The target is an aminotransferase class I/classII large domain-containing protein from leotiomyceta.

Target sequence: MLVLNSPHNPVGKVFSTDELSAIGKLCVKHNTIIIADDVYGSLTYVPAKRMATLSPEIWNLTLTVGSAGKTSYATGWRIGFLIGPGHLIKYVAAAHMRICYSSLSPLQEACASGYQLAQEMGFWDKSREEMQGKINRFVQVLEELGLLYTDPQGGYFVLVKFSRLKFPKGYEFLSSVASRPRDFKLSWFLITELGLAAIPPSEFYLPENSHVAENFLRFAICKDDSVLEDAKERLRGLKKYLG

Starting nanobody, numbered sequentially along the chain: QVQLVESGGGLVQAGDSLRLSCAASGRGAGIYPMGWFRQALGKEREFVAVIGRMGLLSYYTDSVKGRFTISRDNAKNTVYLQMNSLKPEDTAVYYCARSRGVSDDPDEQLRLVDYWGQGTQVTVSS

A model of the two together, with the target as the first chain:
């Protein structure tokens, strides 16, 4: 079974059609079920395709997971849906999930029509433009401070590199944090000293690769403008700790 | 489709200056980190410079520091490379690139590229 996340949390990568086709061919060859995690799929800033649309053979192996709450980014409730062939859908326990399953049936057409109508009304274009504006305002502070970052191809996460941050000499971490990788210490430091919440990403990696992420934190920028401006001011408080 | 169009290449003498421009346009074009790479005949494409989305952060490969300056005009969605004190070793095809982020490691910066321009030839004669 393969889980595919595009736009990727936390990296923001959107797979190209060629990358998806290569993955799909391997999955068809090995009869591997694909879970396409598409919860940020309406927030793509580059050309993007959905895995299940590439061919009938790939469709037959793919369950697509979506969220109405994440696409509006304003709701705290999980309203999710699952799209796929009937022979896969029947194995899913659907308590609290809305299931839109399809065998090229009226249900697939109804789901597609709902998304098509949103597209025709320009809703997704406005949402993408609004999020790009928030990325611009957030990234401006990162560049002023000389902080390296990832620019997402989709979603609303920015990874920021804190290699230059020097903890004060003798700084005391909570004992449970002190034994963790540096990104956990960074997360604790930002919360404690600046009141900023950011997620340490090192546990998304295999243990032999976790060092790749130890100097990064993940920021979510899907906040209203007043929260975003407050976060920008708090980030400027890092200047005295940057070497 | 996003299109990156370079201009300003040419033939110059050692010690001269050139200014390269790269205009980003087309569907999906926006304000993103941008960079310059170069490829000499028979060699791998190499990192030259990168500039952040807002134009406040930049990095250079060591061989061009102090001679080259990357800048941008976001109103025109255009990035520039000012190349001063040119050397014959700077002879290459120069590629504009759009990036998924800013990194100070040349190999990471190459892997972050999502769109390439067609390239412009710069030739520095001795």
């Amino acid at each position: 079974m393969l889980v595919l996340n595009s736009p990727h949390n936390p990296v923001g990568k959107v797979f190209s059609t060629d990358e998806l086709s290569a993955i799909g061919k391997l999955c068809v060859k090995h009869n591997t079920i694909i879970i396409a995690d598409d919860v940020y799929g309406s927030l793509t800033y580059v050309p993007a395709k959905r895995m299940a649309t590439l061919s009938p053979e790939i469709w037959n192996l793919t369950l697509t997971v979506g969220s109405a709450g994440k696409t509006s980014y304003a709701t705290g409730w999980r309203i999710g849906f699952l799209i796929g062939p009937g022979h896969l859908i029947k194995y899913v326990a659907a308590a609290h999930m809305r299931i839109c399953y399809s065998s090229l049936s009226p249900l697939q057409e109804a789901c597609a029509s709902g998304y098509q109508l949103a597209q025709e009304m320009g809703f997704w274009d406005k949402s993408r433009e609004e999020m790009q504006g928030k990325i611009n305002r957030f990234v401006q502070v990162l560049e002023e401070l000389g902080l390296l970052y990832t620019d997402p191809q989709g979603g609303y996460f920015v990874l920021v590199k804190f290699s230059r941050l020097k903890f004060p000499k003798g700084y005391e971490f909570l004992s449970s944090v002190a034994s963790r990788p540096r990104d956990f210490k960074l997360s604790w430091f930002l919360i404690t000293e600046l009141g900023l919440a950011a997620i340490p990403p090192s546990e998304f990696y295999l243990p032999e690769n976790s060092h790749v992420a130890e100097n990064f934190l993940r920021f979510a920028i899907c906040k209203d403008d007043s929260v975003l401006e407050d976060a920008k001011e708090r980030l400027r408080g890092l200047k005295k700790y940057l070497g | 489709q996003v299109q990156l169009v370079e201009s300003g290449g040419g033939l110059v003498q050692a010690g001269d200056s050139l200014r390269l421009s790269c205009a980003a346009s087309g569907r999906g074009a926006g304000i993103y980190p941008m960079g310059w790479f170069r490829q000499a005949l028979g060699k791998e494409r190499e990192f030259v410079a990168v500039i952040g989305r807002m134009g406040l952060l930049s990095y250079y490969t060591d061989s061009v520091k102090g001679r080259f300056t990357i800048s941008r005009d976001n109103a025109k969605n255009t990035v520039y490379l000012q190349m001063n004190s040119l050397k014959p070793e700077d002879t290459a095809v120069y590629y504009c690139a759009r990036s998924r982020g800013v990194s100070d490691d040349p190999d990471e910066q190459l892997r972050l590229v999502d769109y390439w321009g067609q390239g412009t030839q710069v030739t520095v004669s001795s």

All structures here are computed, and every verdict on binding is a prediction drawn from a modelled interface, not a measurement.

Q: What does L56R, in the binder's CDR2, do to the starting design?

A: It is predicted to impair binding severely, so the starting design remains the template. Like leucine, Arg56 rests against the target's Glu143 and hydrogen-bonds to it through the backbone, but no salt bridge forms despite the opposite charges. Meanwhile, the binder's Arg53 loses its hydrogen bond to the target's Gln132. The long, charged side chain may unsettle the loop while gaining nothing.

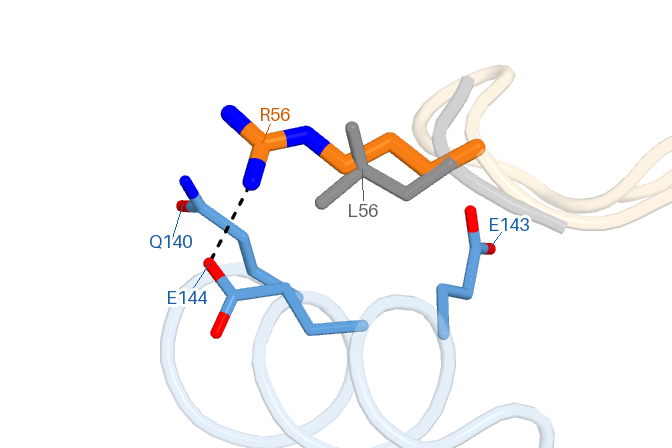
L56R, with the old side chain in gray, the new one in orange and the target's Gln140, Glu143 and Glu144 in blue. Each close-up shows one of several predicted models, with close polar atoms joined by dashes; the description keeps to bonds found in a majority of the models.

Q: How does the nanobody fare with V102L in CDR3?

A: The modelled interface improves, and this variant becomes the template. Val102 lies against the target's Tyr149, with a hydrogen bond between their backbones. Leucine keeps both interactions and also reaches the target's Leu148, so the gain probably comes from covering more of this hydrophobic patch.

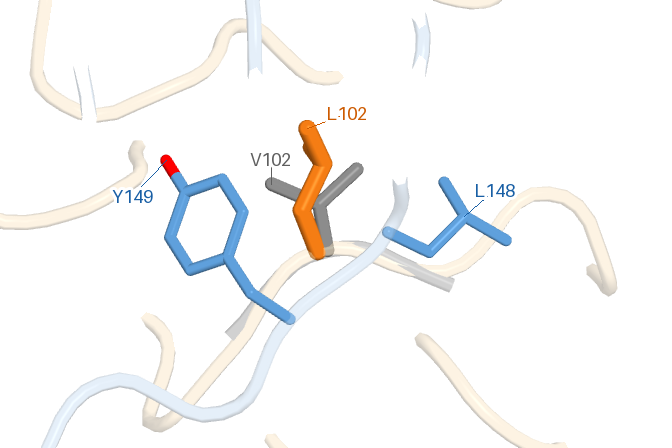
V102L beside the target's Leu148 and Tyr149.

Q: What happens when R100M removes a positive charge from CDR3?

A: The mutation is predicted to be neutral and is not kept. Arg100 sits close to the like-charged Lys13 of the target. Methionine removes that pairing while preserving the backbone hydrogen bond with the target's Asp151 and the contact with Gln153. The apparent repulsion seems to cost little.

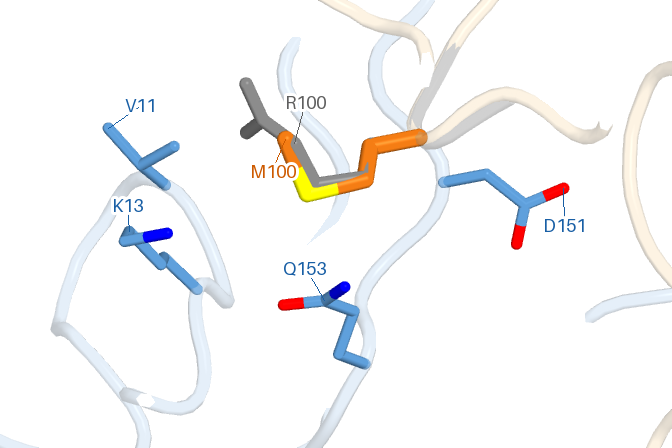
R100M with the target's Val11, Lys13, Asp151 and Gln153.

Q: What is the effect of L102G in CDR3?

A: The predicted effect is strongly negative, and Leu102 stays. The variant has no reliable modelled pose, so its contacts cannot be read. Glycine lacks the side chain that covers the target's Leu148 and Tyr149, and its flexibility may also loosen the backbone pairing with Tyr149.

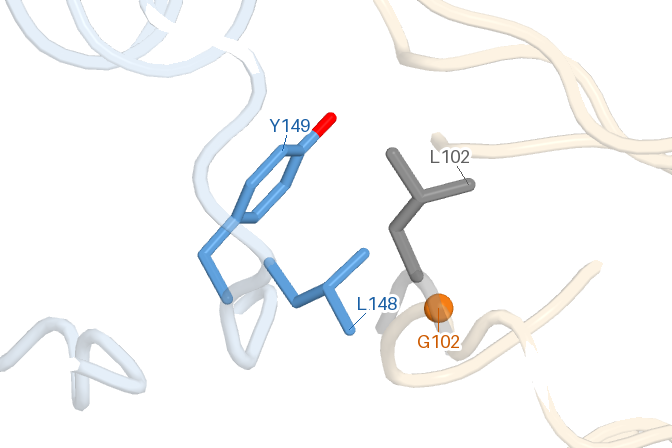
L102G laid onto the template's pose, near the target's Leu148 and Tyr149.

Q: How does G55H, in CDR2, compare with the template?

A: The modelled interface deteriorates sharply, and the mutation is dropped. Glycine and histidine both make a backbone hydrogen bond to the target's Glu143, so the contacts do not explain the loss. One possibility is that the loop needs a backbone shape that glycine adopts more easily.

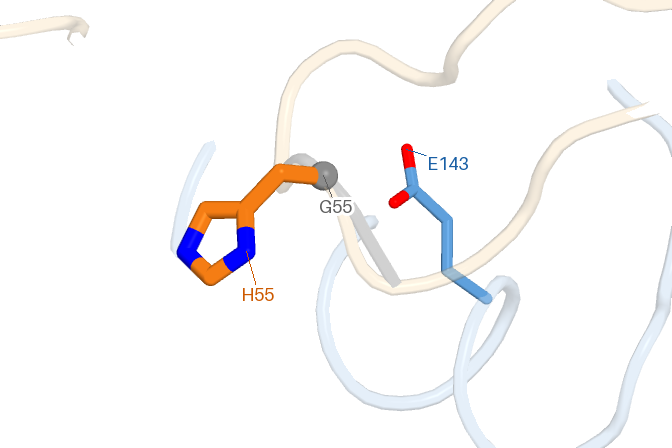
G55H next to the target's Glu143.

Q: What comes of S99T in CDR3?

A: It is expected to help, and Thr99 joins the template. Serine has no stable contact with the target, and threonine only grazes its Asp151. Elsewhere, the binder's Tyr32 stops leaning on Asp151, and its Arg53 no longer packs against the target's Asn136. These changes offer no clear reason for the gain, though the branched side chain might steady the loop.

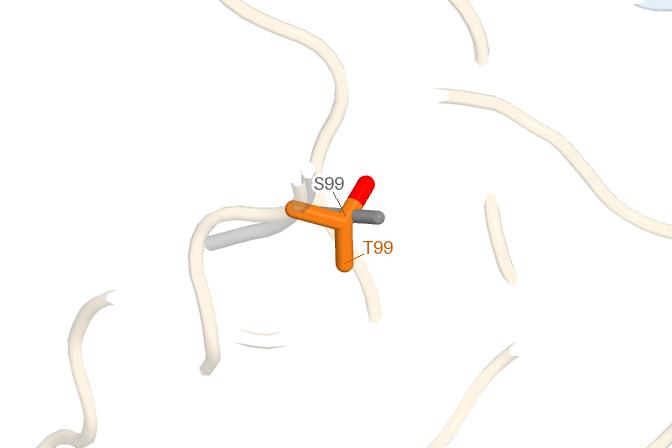
S99T, with no target residue near enough to be drawn.

Q: What does the CDR1 mutation P33I do?

A: It is predicted to improve binding and is carried forward. Isoleucine sits against the target's Tyr149 and Asp151, as proline does, and adds a backbone hydrogen bond to Asp151. Proline has no amide hydrogen to donate, so supplying one may contribute to the gain. The binder's Tyr32 also settles against the target's Tyr45 and its Arg53 against Asp151, while its Asp104 leaves the target's Leu148.

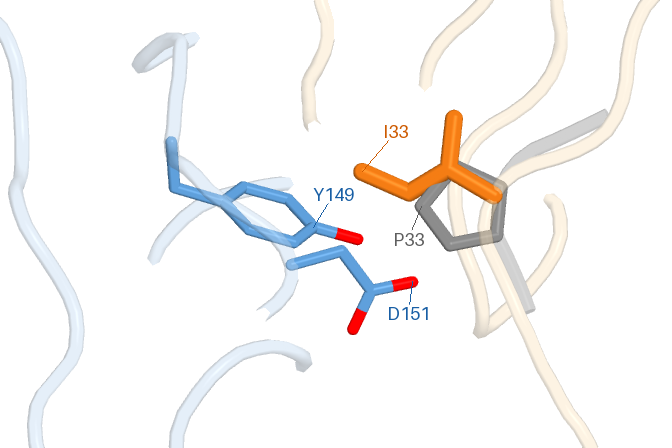
P33I with the target's Tyr149 and Asp151.

Q: How does the design respond to R53G in CDR2?

A: The mutation is predicted to be highly deleterious, so the template keeps Arg53. The arginine hydrogen-bonds to the target's Gln132 and Asn136, lies along Ile135 and Val139, and forms a salt bridge with Asp151. Glycine retains only the backbone hydrogen bonds to Glu143 and Tyr149.

CDR1 is affected too: the binder's Tyr32 loses its contacts with the target's Tyr45, and its Ile33 loses the hydrogen bond to Asp151. Arginine appears to anchor the site, spanning a target helix and the adjacent loop with its long stem and charged tip.

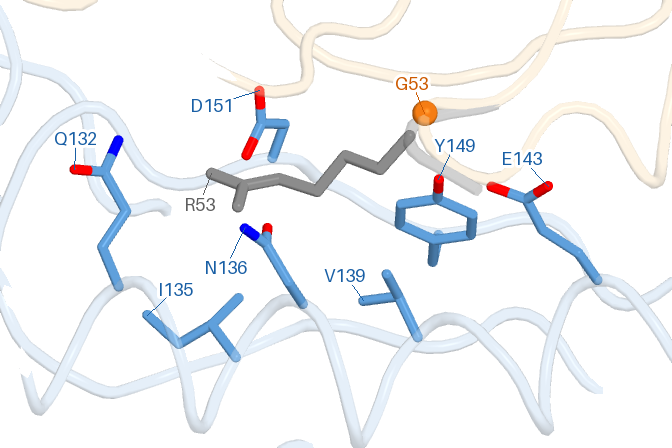
R53G among the target's Gln132, Ile135, Asn136, Val139, Glu143, Tyr149 and Asp151.

Q: What follows from R98H at the base of CDR3?

A: This one is expected to hurt and is left out. Arg98 rests against the target's Val46, whereas histidine makes no lasting contact. Since valine is nonpolar, arginine's reach probably matters more to that contact than its charge.

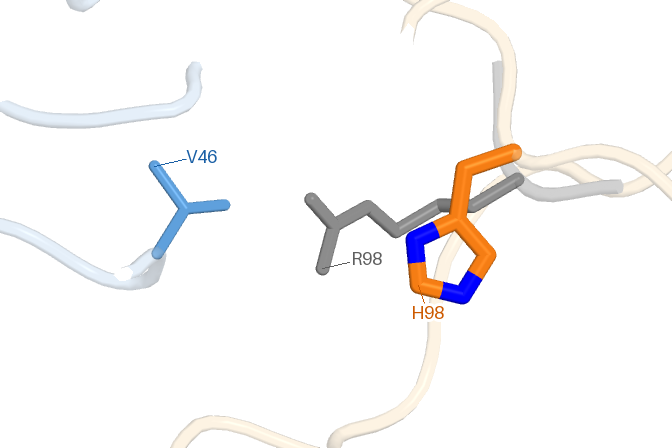
R98H near the target's Val46.

Q: What is the result of D114H in CDR3?

A: The predicted effect is negligible, and the template is unchanged. Aspartate and histidine both hydrogen-bond to the target's Gln153. Glutamine's amide can donate or accept a hydrogen bond, so it does not need a negatively charged partner.

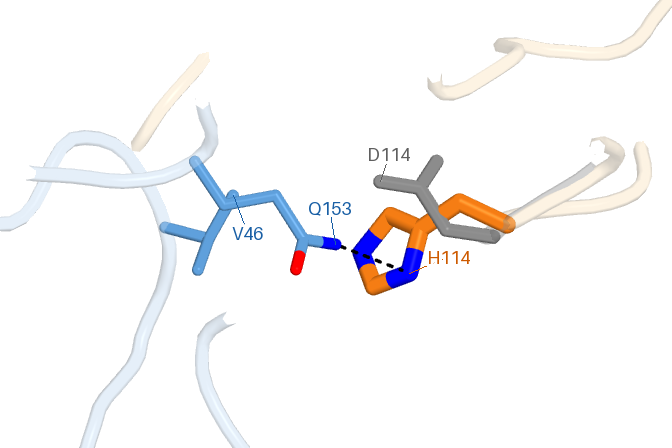
D114H with the target's Val46 and Gln153.

Q: How does I33K, which puts a positive charge in CDR1, turn out?

A: The modelled interface deteriorates, so Ile33 is retained. Lysine still lies against the target's Tyr149 and Asp151, and it gains a salt bridge with Asp151 and a hydrogen bond to the backbone of Tyr149. However, it gives up isoleucine's backbone hydrogen bond to Asp151.

The binder's Tyr32 also moves from the target's Tyr45 to Gln132, and its Arg53 no longer packs against Asp151. Lysine may be competing with Arg53 for the same acid, and its new bonds may not repay the cost of shielding a charge from water.

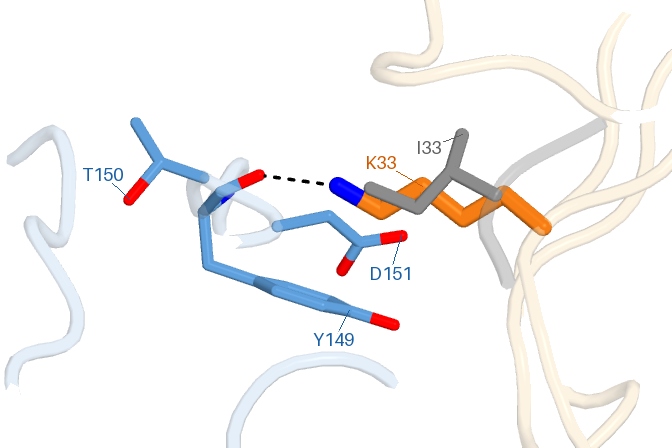
I33K beside the target's Tyr149, Thr150 and Asp151.

Q: What about I31V in CDR1?

A: It is predicted to be neutral and is not adopted. Either side chain only brushes the target's Gln132 and Asn136, so trimming a carbon probably removes little that the interface uses.

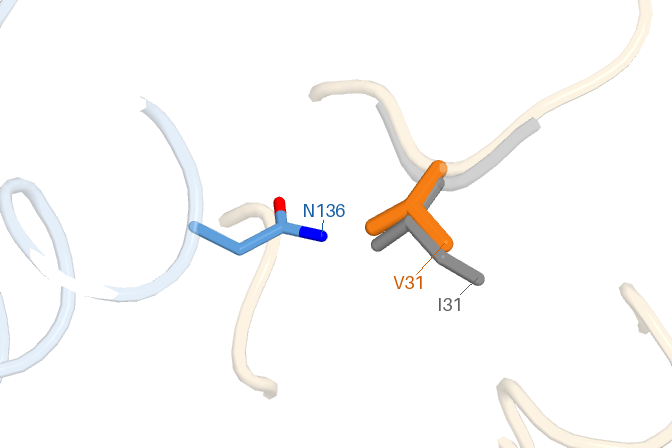
I31V near the target's Asn136.

Q: What does D114M do in CDR3?

A: The modelled interface is about as good as before, and Asp114 stays. Methionine rests against the target's Gln153 in place of hydrogen-bonding to it. The binder's Arg100 draws away from the target's Lys13 and Gln153, and its Tyr32 stops packing on Tyr45. With aspartate, histidine and methionine performing alike, the hydrogen bond looks dispensable.

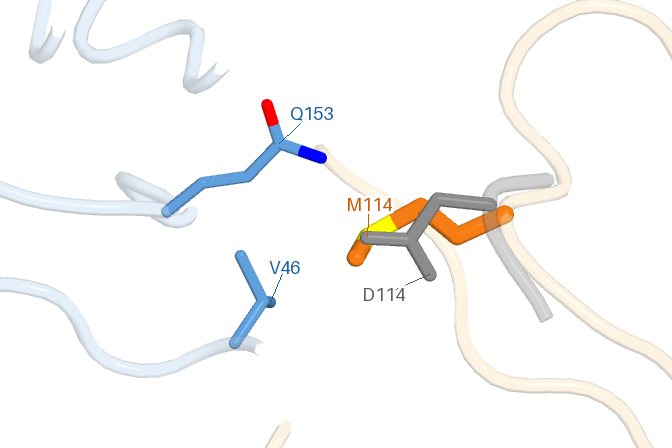
D114M with the target's Val46 and Gln153.

Q: How does I33V in CDR1 compare?

A: No appreciable change in binding is predicted, so the template keeps isoleucine. Valine preserves the contacts with the target's Tyr149 and Asp151, including the backbone hydrogen bond, and the binder's Asp104 returns to the target's Leu148. Both branched, nonpolar residues make the backbone bond that proline and lysine lack, which may be why they suit this position.

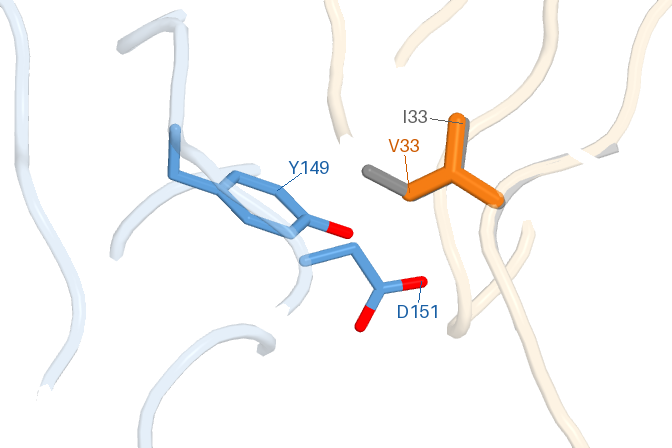
I33V against the target's Tyr149 and Asp151.

Q: What is the effect of M54I in CDR2?

A: The predicted effect is neutral, and the mutation is not kept. Isoleucine matches methionine's contacts with the target's Asn136, Gln140 and Glu143, including the backbone hydrogen bond to Glu143. It adds a contact with Val139, while the binder's Tyr32 no longer packs against the target's Tyr45. This helix face seems to accept either hydrophobic shape.

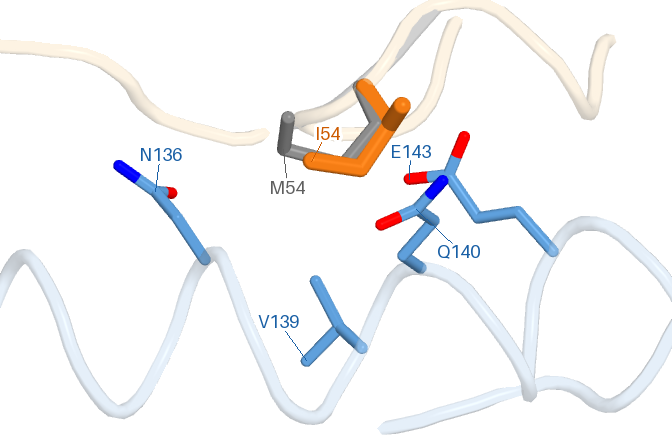
M54I along the target's Asn136, Val139, Gln140 and Glu143.

Q: Which design comes out best?

A: The one carrying P33I, S99T and V102L. It is predicted to bind far better than the starting nanobody, and its interface is modelled with confidence.

Final sequence: QVQLVESGGGLVQAGDSLRLSCAASGRGAGIYIMGWFRQALGKEREFVAVIGRMGLLSYYTDSVKGRFTISRDNAKNTVYLQMNSLKPEDTAVYYCARTRGLSDDPDEQLRLVDYWGQGTQVTVSS

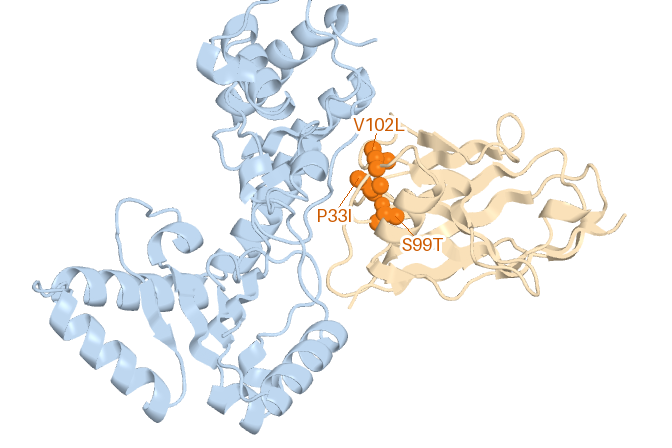
The final complex, with the target in pale blue, the binder in pale orange and the side chains that differ from the start as orange spheres.

Q: What does this target want from a binder?

A: The predictions favor a binder that grips both the target's helix from Gln132 to Glu143 and its loop from Leu148 to Asp151. On the binder, Arg53 links the two through hydrogen bonds and a salt bridge, while the backbone from Arg53 to Leu56 holds the target's Glu143. The models prefer glycine at binder position 55 and leucine at 56, and accept methionine or isoleucine at 54.

Against the target's loop, they favor nonpolar side chains paired with backbone hydrogen bonds: isoleucine or valine at binder position 33, and leucine at 102 to cover the target's Leu148 and Tyr149. The binder's Arg98 is worth keeping for its reach to the target's Val46, and threonine is preferred to serine at 99, for unclear reasons. Binder positions 31, 100 and 114 tolerate the replacements tried.

The predictions argue against stripping the side chain from binder position 53 or 102, or placing histidine at 55 or 98. They also discourage adding a positive charge just because a target acid is near: both Arg56 and Lys33 on the binder are predicted to weaken binding, the latter even though its salt bridge forms.